Biochemist: The target is a DUF2442 domain-containing protein from Geobacteraceae, possibly just one domain of it, and the binder is a nanobody.

Target sequence: MLSLIKRYMPPIESYQVLQYEHEGLLHRIKLRVVFIDGSILHVKEYRFSDDTRKYAYNWTTSDGTLKIRWDNAEHWGEIPTHPHHKHIGSESTPSPSTETSFAEVLLYIVANFSVQKKEGFQI

Starting nanobody: DVQLQASGGGSVQAGGSLRLSCVASQNIVDKYVMGWYRQVPGSQRERVALIHGDVTLYAGSVEGRFTISRDNAKNSIYLQMNNLKPEDSAVYYCRAVFYGSYWGQGTQVTVSS

Predicted structure:
């Protein structure tokens, strides 16, 4: 996770590890990732003793308006990518999601940036 | 500056295949996030496929049918498009993301039923 974040600085501006727990086979990770446009990705990732994974990736504007939420909650059985889905712009209308991991979600977000600059460049 | 040249578009019947190519002017395809986008008249450009390192992403509508690939020696990316459908008809663009979002010129893909 952290090595991938560092590779994308920019457009990642900063990150914070909010929770990191190991309890036998149970793993819990919470991250907060801030992008150069002020948008924020909140990362929750849980791995259980049966090797099942639950995740939520919540991408918002700086003021908390939803951009995209990715999760694998099992509420949407009719979606072709079930249980994987995303909510674009609102929580009420999920779409199929092929992004099912932190690496894929981060690639998705980074590709939405068109900023030419590295730190210190101006055009 | 990065320049991208896309080619390989054309006309094909539904169920057919095409391979798009995009050649970059510098040794960049292993460094940048690279991708294919498409646009029909009156719509916004739609993300089709992305590649960076060993990670690839596809739009749900093309998953299992399209494959993005990279050849670092030729400084190129490709889009293999199989089982083409009329709704895949669009102008396809290649893109290098990160250092100034560089776009290639479009190549037209037309799929007839």
């Amino acid at each position: 996770m952290l090595s991938l974040i560092k590779r994308y600085m920019p457009p990642i501006e900063s990150y914070q590890v909010l929770q990191y727990e190991h309890e036998g086979l149970l793993h819990r990770i919470k991250l907060r990732v801030v992008f150069i446009d002020g948008s924020i990705l909140h990362v929750k990732e849980y791995r259980f003793s049966d090797d099942t994974r639950k995740y939520a990736y919540n991408w918002t504007t700086s003021d908390g308006t939803l951009k995209i939420r990715w999760d694998n909650a099992e509420h949407w059985g009719e979606i072709p990518t079930h249980p994987h889905h995303k909510h674009i712009g609102s929580e009420s209308t999920p779409s199929p999601s092929t992004e099912t991991s932190f690496a894929e979600v981060l690639l998705y977000i980074v590709a939405n940036f068109s900023v030419q600059k590295k730190e210190g460049f101006q055009i | 500056d990065v320049q991208l040249q896309a080619s390989g578009g054309g006309s094909v019947q539904a169920g057919g295949s095409l391979r798009l190519s995009c050649v970059a002017s510098q040794n960049i395809v292993d460094k940048y996030v690279m991708g294919w986008y498409r646009q029909v008249p009156g719509s916004q450009r739609e993300r089709v496929a992305l590649i960076h390192g060993d990670v690839t992403l596809y739009a749900g509508s093309v998953e299992g049918r399209f494959t993005i690939s990279r050849d670092n020696a030729k400084n190129s990316i490709y889009l293999q498009m199989n089982n083409l459908k009329p709704e895949d008809s669009a102008v396809y663009y290649c893109r290098a993301v990160f250092y100034g979002s560089y776009w290639g010129q479009g190549t037209q893909v037309t799929v007839s039923s």

How does the starting design sit on the target?

Structural biologist: It has no reliably modelled binding position. All structures and binding effects here are computational predictions, with no experimental measurements behind them. Residues are numbered sequentially along each chain, without an antibody numbering scheme.

Biochemist: What does R95->E do in the nanobody's CDR3?

Structural biologist: It is predicted to weaken binding, so the starting design remains the parent sequence. The edit turns a positive side chain negative, but neither version can be placed reliably, so there are no contacts to explain the loss.

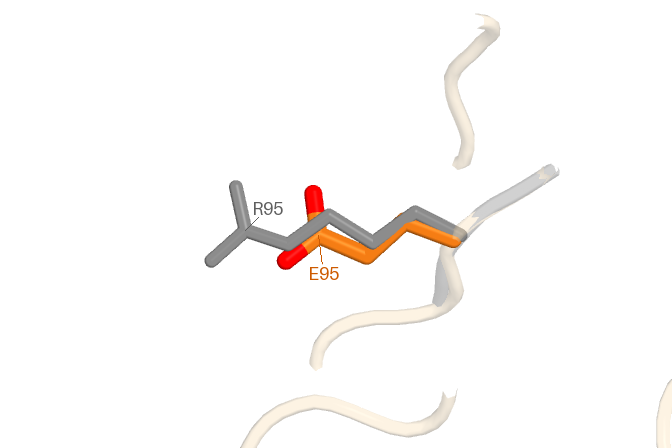
R95->E with the old binder laid onto the new pose, the old side chain gray and the new one orange; target residues would be blue, but none is close enough to draw. These views use one predicted model apiece and draw its polar contacts as dashes; only those that persist from model to model count as bonds in the text.

Biochemist: And L57->I, in CDR2?

Structural biologist: That is predicted to be neutral and is not kept. The candidate does take up a defined position, with I57 against the target's helical E104, L107 and Y108. That surface seems to accept an aliphatic side chain, though the parent sequence offers no dependable contacts for comparison.

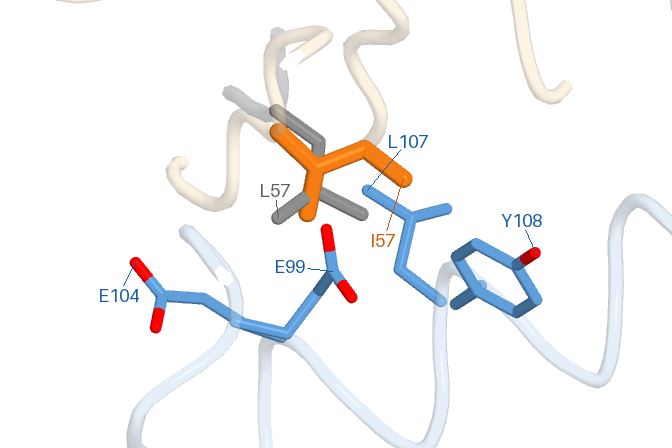
L57->I with target residues E99, E104, L107 and Y108.

Biochemist: What about Y99->K in CDR3?

Structural biologist: Predicted binding is stronger, and this becomes the parent sequence. The nanobody now settles on the target, with CDR2 along the helix carrying L107. K99 itself only grazes the target's V115, so its own contacts do not account for the gain.

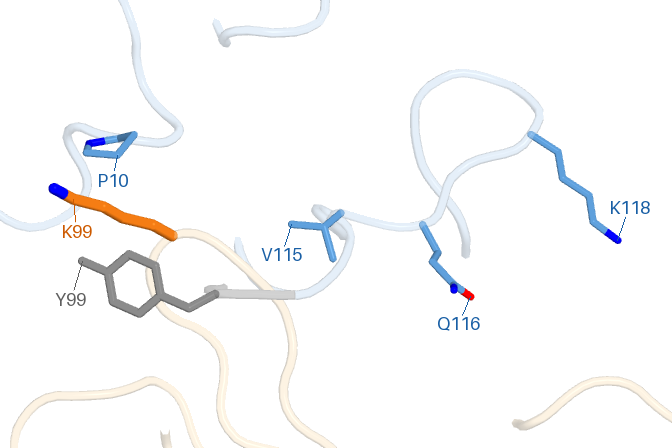
Y99->K with target residues P10, V115, Q116 and K118.

Biochemist: Suppose CDR3 takes R95->S, G100->M and S101->W together.

Structural biologist: The candidate underperforms in silico and is dropped. In the parent sequence, R95 hydrogen-bonds to the backbone of the target's A111, while G100 and S101 brush the target's V115 and S114, respectively. After the edits, the binding position is uncertain. Serine may be too short to make arginine's bond, or the two bulkier residues may crowd the loop; their effects cannot be separated.

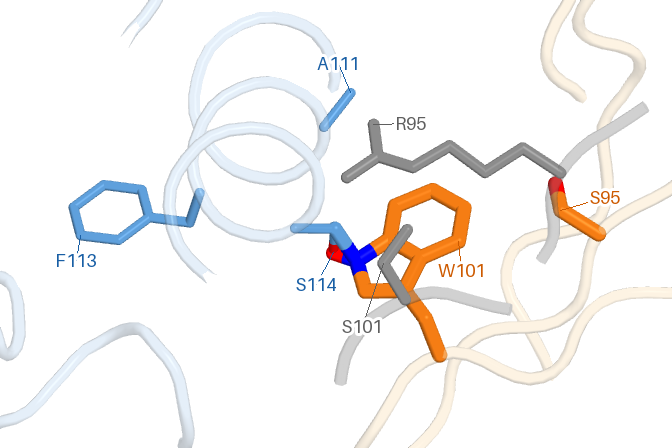
S101->W and R95->S with target residues A111, F113 and S114.

Biochemist: How do G53->Q, V55->R and Y58->K fare in CDR2?

Structural biologist: Predicted binding is much weaker, so the parent sequence stays. V55 normally nestles against the target's A103, E104 and L107, while G53 and Y58 skim the target's R7 and T98, respectively. The candidate has no dependable placement. A long, charged arginine could be a poor fit for valine's compact site, but no single edit can be blamed.

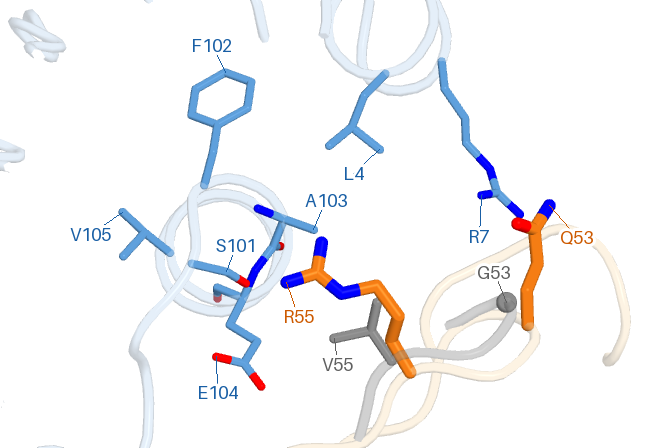
V55->R and G53->Q, laid onto the earlier design's pose, with target residues including R7, A103 and E104.

Biochemist: What happens with V55->T alone?

Structural biologist: Predicted binding is essentially unchanged, and valine stays. Threonine meets the same target residues, A103, E104 and L107. The two side chains have similar branched shapes, which suggests that size matters more here than being entirely nonpolar.

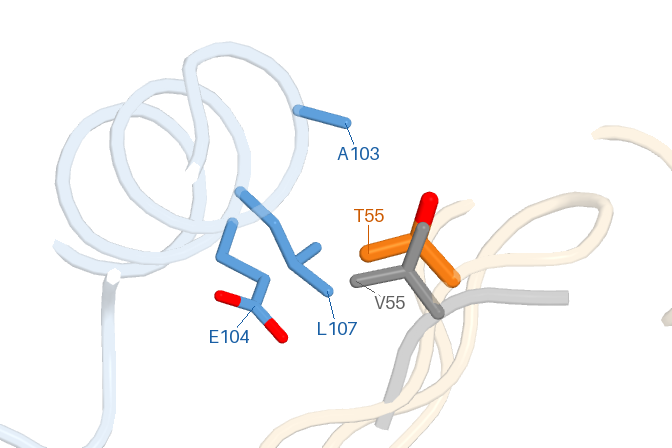
V55->T with target residues A103, E104 and L107.

Biochemist: And V55->T combined with L50->K and Y58->I, all in CDR2?

Structural biologist: That is predicted to be strongly deleterious and is discarded. The modelled arrangement becomes unreliable. Since V55->T is tolerated alone, suspicion falls on the other edits or the combination. Y58 makes only marginal contact, whereas L50 rests on the target's L107 and A111. Burying a lysine charge against those nonpolar residues is a plausible cost, though this candidate does not isolate it.

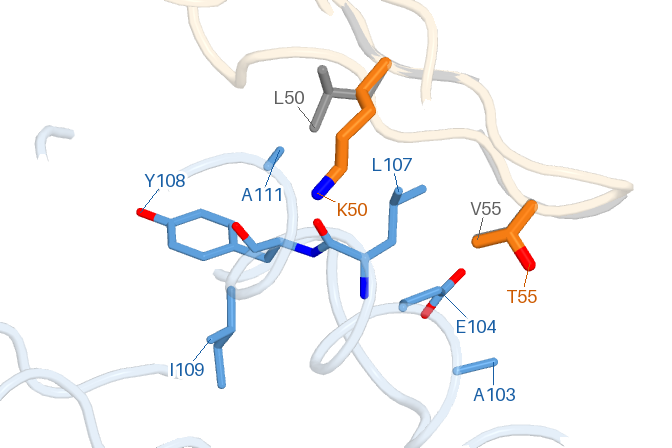
L50->K and V55->T, laid onto the earlier design's pose, with target residues including A103, E104, L107 and A111.

Biochemist: What does L57->F do in the same loop?

Structural biologist: It is predicted to weaken binding sharply, so leucine stays. L57 fits against the target's E99, E104, L107 and Y108, and with phenylalanine the nanobody no longer has a clear position. Given that isoleucine is tolerated in the starting design, the site probably accepts a medium aliphatic side chain but lacks room for a rigid ring.

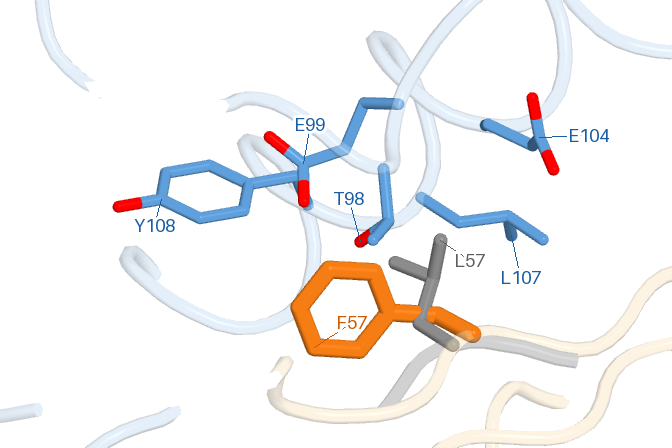
L57->F with target residues T98, E99, E104, L107 and Y108.

Biochemist: How about G53->T, also in CDR2?

Structural biologist: The predicted effect is neutral, and the edit is not carried forward. Glycine and threonine both make only glancing contact with the target's R7. There appears to be room for a small side chain, with little to gain from it.

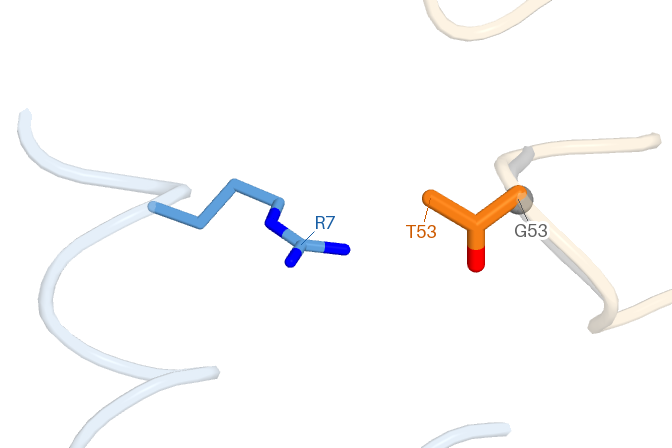
G53->T with target residue R7.

Biochemist: And its neighbor, H52->V?

Structural biologist: This candidate underperforms badly in silico and is set aside. H52 lies against the target's R7, Y8 and L107 and hydrogen-bonds to Y8. With valine, no trustworthy arrangement emerges. Valine has neither the flat ring nor the polar nitrogens of histidine, so lost shape and lost hydrogen bonding could both contribute.

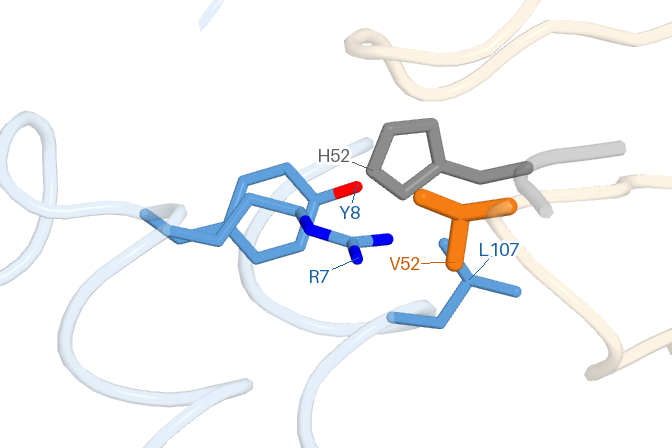
H52->V with target residues R7, Y8 and L107.

Biochemist: What comes of Y58->K in CDR2 with F98->W and G100->V in CDR3?

Structural biologist: Together they are predicted to strengthen binding, and all three enter the parent sequence. Position 58 goes from brushing the target's T98 to forming a backbone hydrogen bond with it. V100 lightly touches the target's Q116 as well as V115, which glycine already reached. Neither phenylalanine nor tryptophan at position 98 holds a consistent contact. The credit belongs to the set, especially as Y58->K also appears in a candidate with much weaker predicted binding.

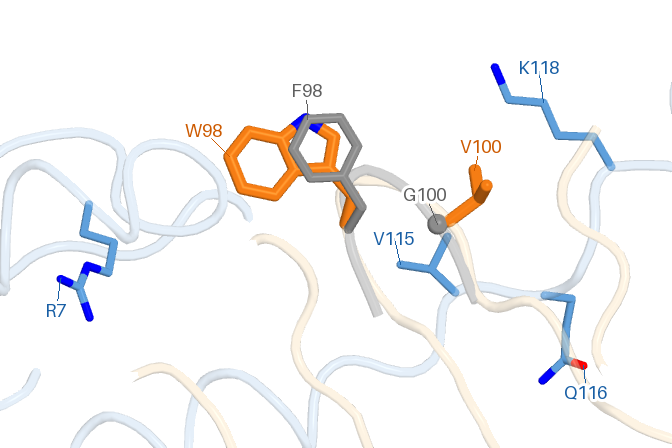
G100->V and F98->W with target residues R7, V115, Q116 and K118.

Biochemist: Moving to CDR1, what about V33->T?

Structural biologist: It comes out about even in silico and is not kept. V33 contacts the target's L107, whereas T33 contacts V110. The nanobody's V97 and W98 pick up the target's V110 and P10, respectively, while its H52 loses contact with R7 and L107 and its hydrogen bond to Y8. Those changes may offset each other, and they suggest that this hydrogen bond is not indispensable.

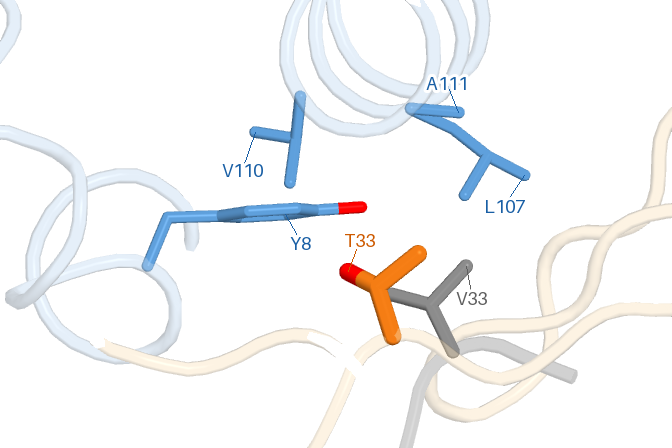
V33->T with target residues Y8, L107, V110 and A111.

Biochemist: Does S101->D in CDR3 change anything?

Structural biologist: It is predicted to be neutral, so serine stays. Serine skims the target's V115, and aspartate skims both S114 and V115. At this edge of the interface, the new charge can probably remain in water.

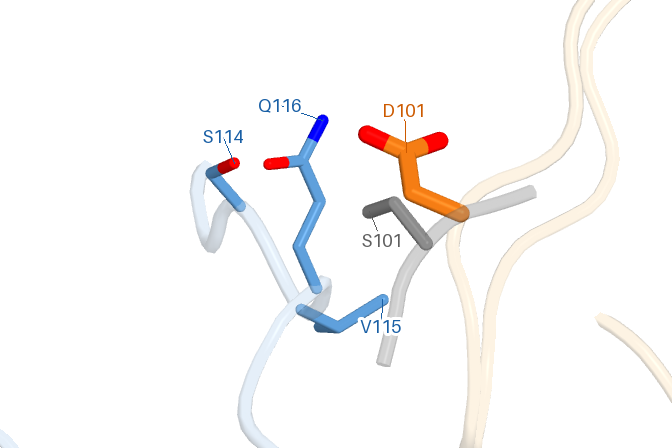
S101->D with target residues S114, V115 and Q116.

Biochemist: And K58->V in CDR2?

Structural biologist: Predicted binding holds about level, and the parent sequence keeps lysine. Both residues form the backbone hydrogen bond to the target's T98. A main-chain bond needs no particular side chain, so lysine's charge seems to contribute little.

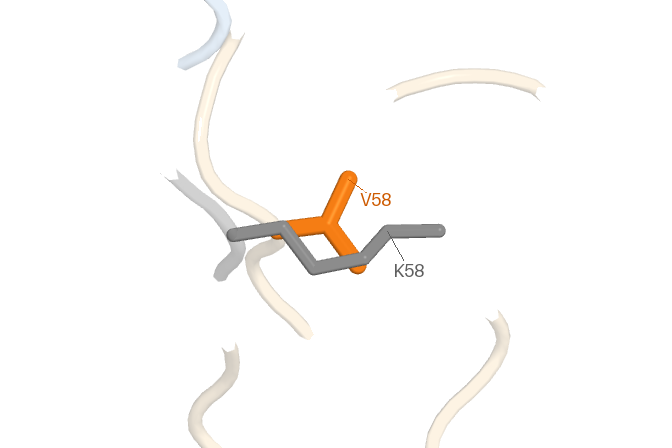
K58->V, with no target residue close enough to draw.

Biochemist: What does L50->V do in that loop?

Structural biologist: Predicted binding is much stronger, making this the new parent sequence. Valine keeps leucine's contacts with the target's L107 and A111, but the nanobody shifts. Its V33 gains the target's Y8 and V110, and its framework Y37 hydrogen-bonds to the backbone of A111.

Some contacts go: the nanobody's R47 loses its hydrogen bond to the target's Y108 backbone, H52 leaves the target's L107, and K58 loses its backbone bond to the target's T98. The likely explanation is that a shorter, still nonpolar side chain lets the surrounding surface seat better against the helix.

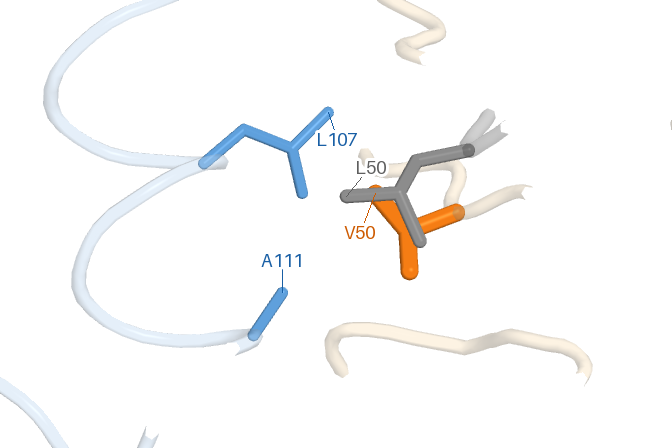
L50->V with target residues L107 and A111.

Biochemist: How does K99->R fare in CDR3?

Structural biologist: It makes little difference in silico, so lysine is retained. Either side chain rests against the target's P10. Both are long, flexible and positive, and arginine's broader tip appears to add nothing useful.

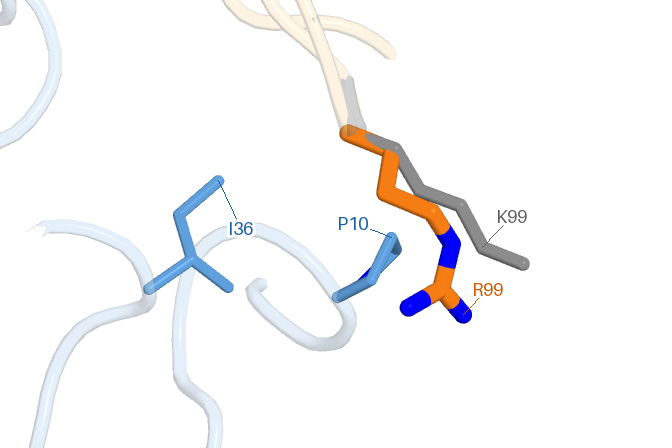
K99->R with target residues P10 and I36.

Biochemist: Which design is best overall?

Structural biologist: The one carrying L50->V, Y58->K, F98->W, Y99->K and G100->V. Its predicted binding is much stronger than that of the starting design, and its interface is modelled with confidence.

Final nanobody: DVQLQASGGGSVQAGGSLRLSCVASQNIVDKYVMGWYRQVPGSQRERVAVIHGDVTLKAGSVEGRFTISRDNAKNSIYLQMNNLKPEDSAVYYCRAVWKVSYWGQGTQVTVSS

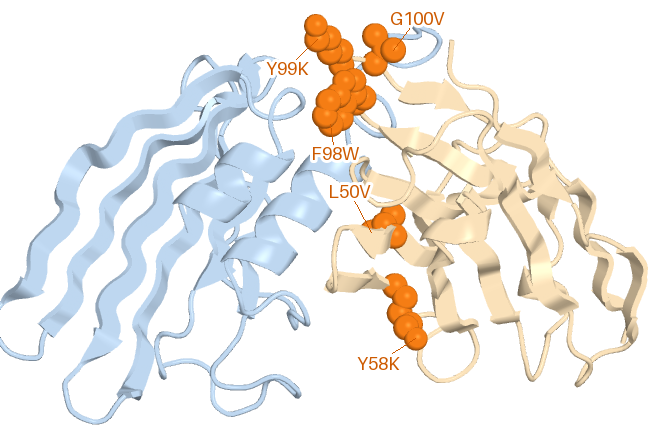
The whole final complex, with the target pale blue, the binder pale orange and side chains that differ from the start shown as orange spheres.

Biochemist: So what does this target want from a binder?

Structural biologist: The predictions favor compact, mostly nonpolar side chains along the target's helix from A103 to A111. The nanobody's V50 covers L107 and A111, its V55 meets A103, E104 and L107, and its L57 lies against E104, L107, Y108 and the loop residue E99. Its V33 and V97 both reach the target's V110. Valine is much preferred to leucine at position 50, while threonine is tolerated at 33 or 55.

Around that core, the models favor histidine at 52, against the target's R7 and Y8, and side chains able to hydrogen-bond to the target's backbone: Y37 to A111, and R95 to A111 and F113. In CDR3, W98 covers the target's M9, P10 and P11, and lysine or arginine at 99 rests on P10. The framework helps too, with R47 against the target's Y108, and Y37 and W103 against its V115.

The predictions argue against phenylalanine at 57 and valine at 52. Replacing R95 also looks unfavorable, as does putting long, charged residues at 50 or 55, though those charged residues appear only alongside other edits. Positions 53, 58 and 101 accept the single edits tried, with little predicted gain.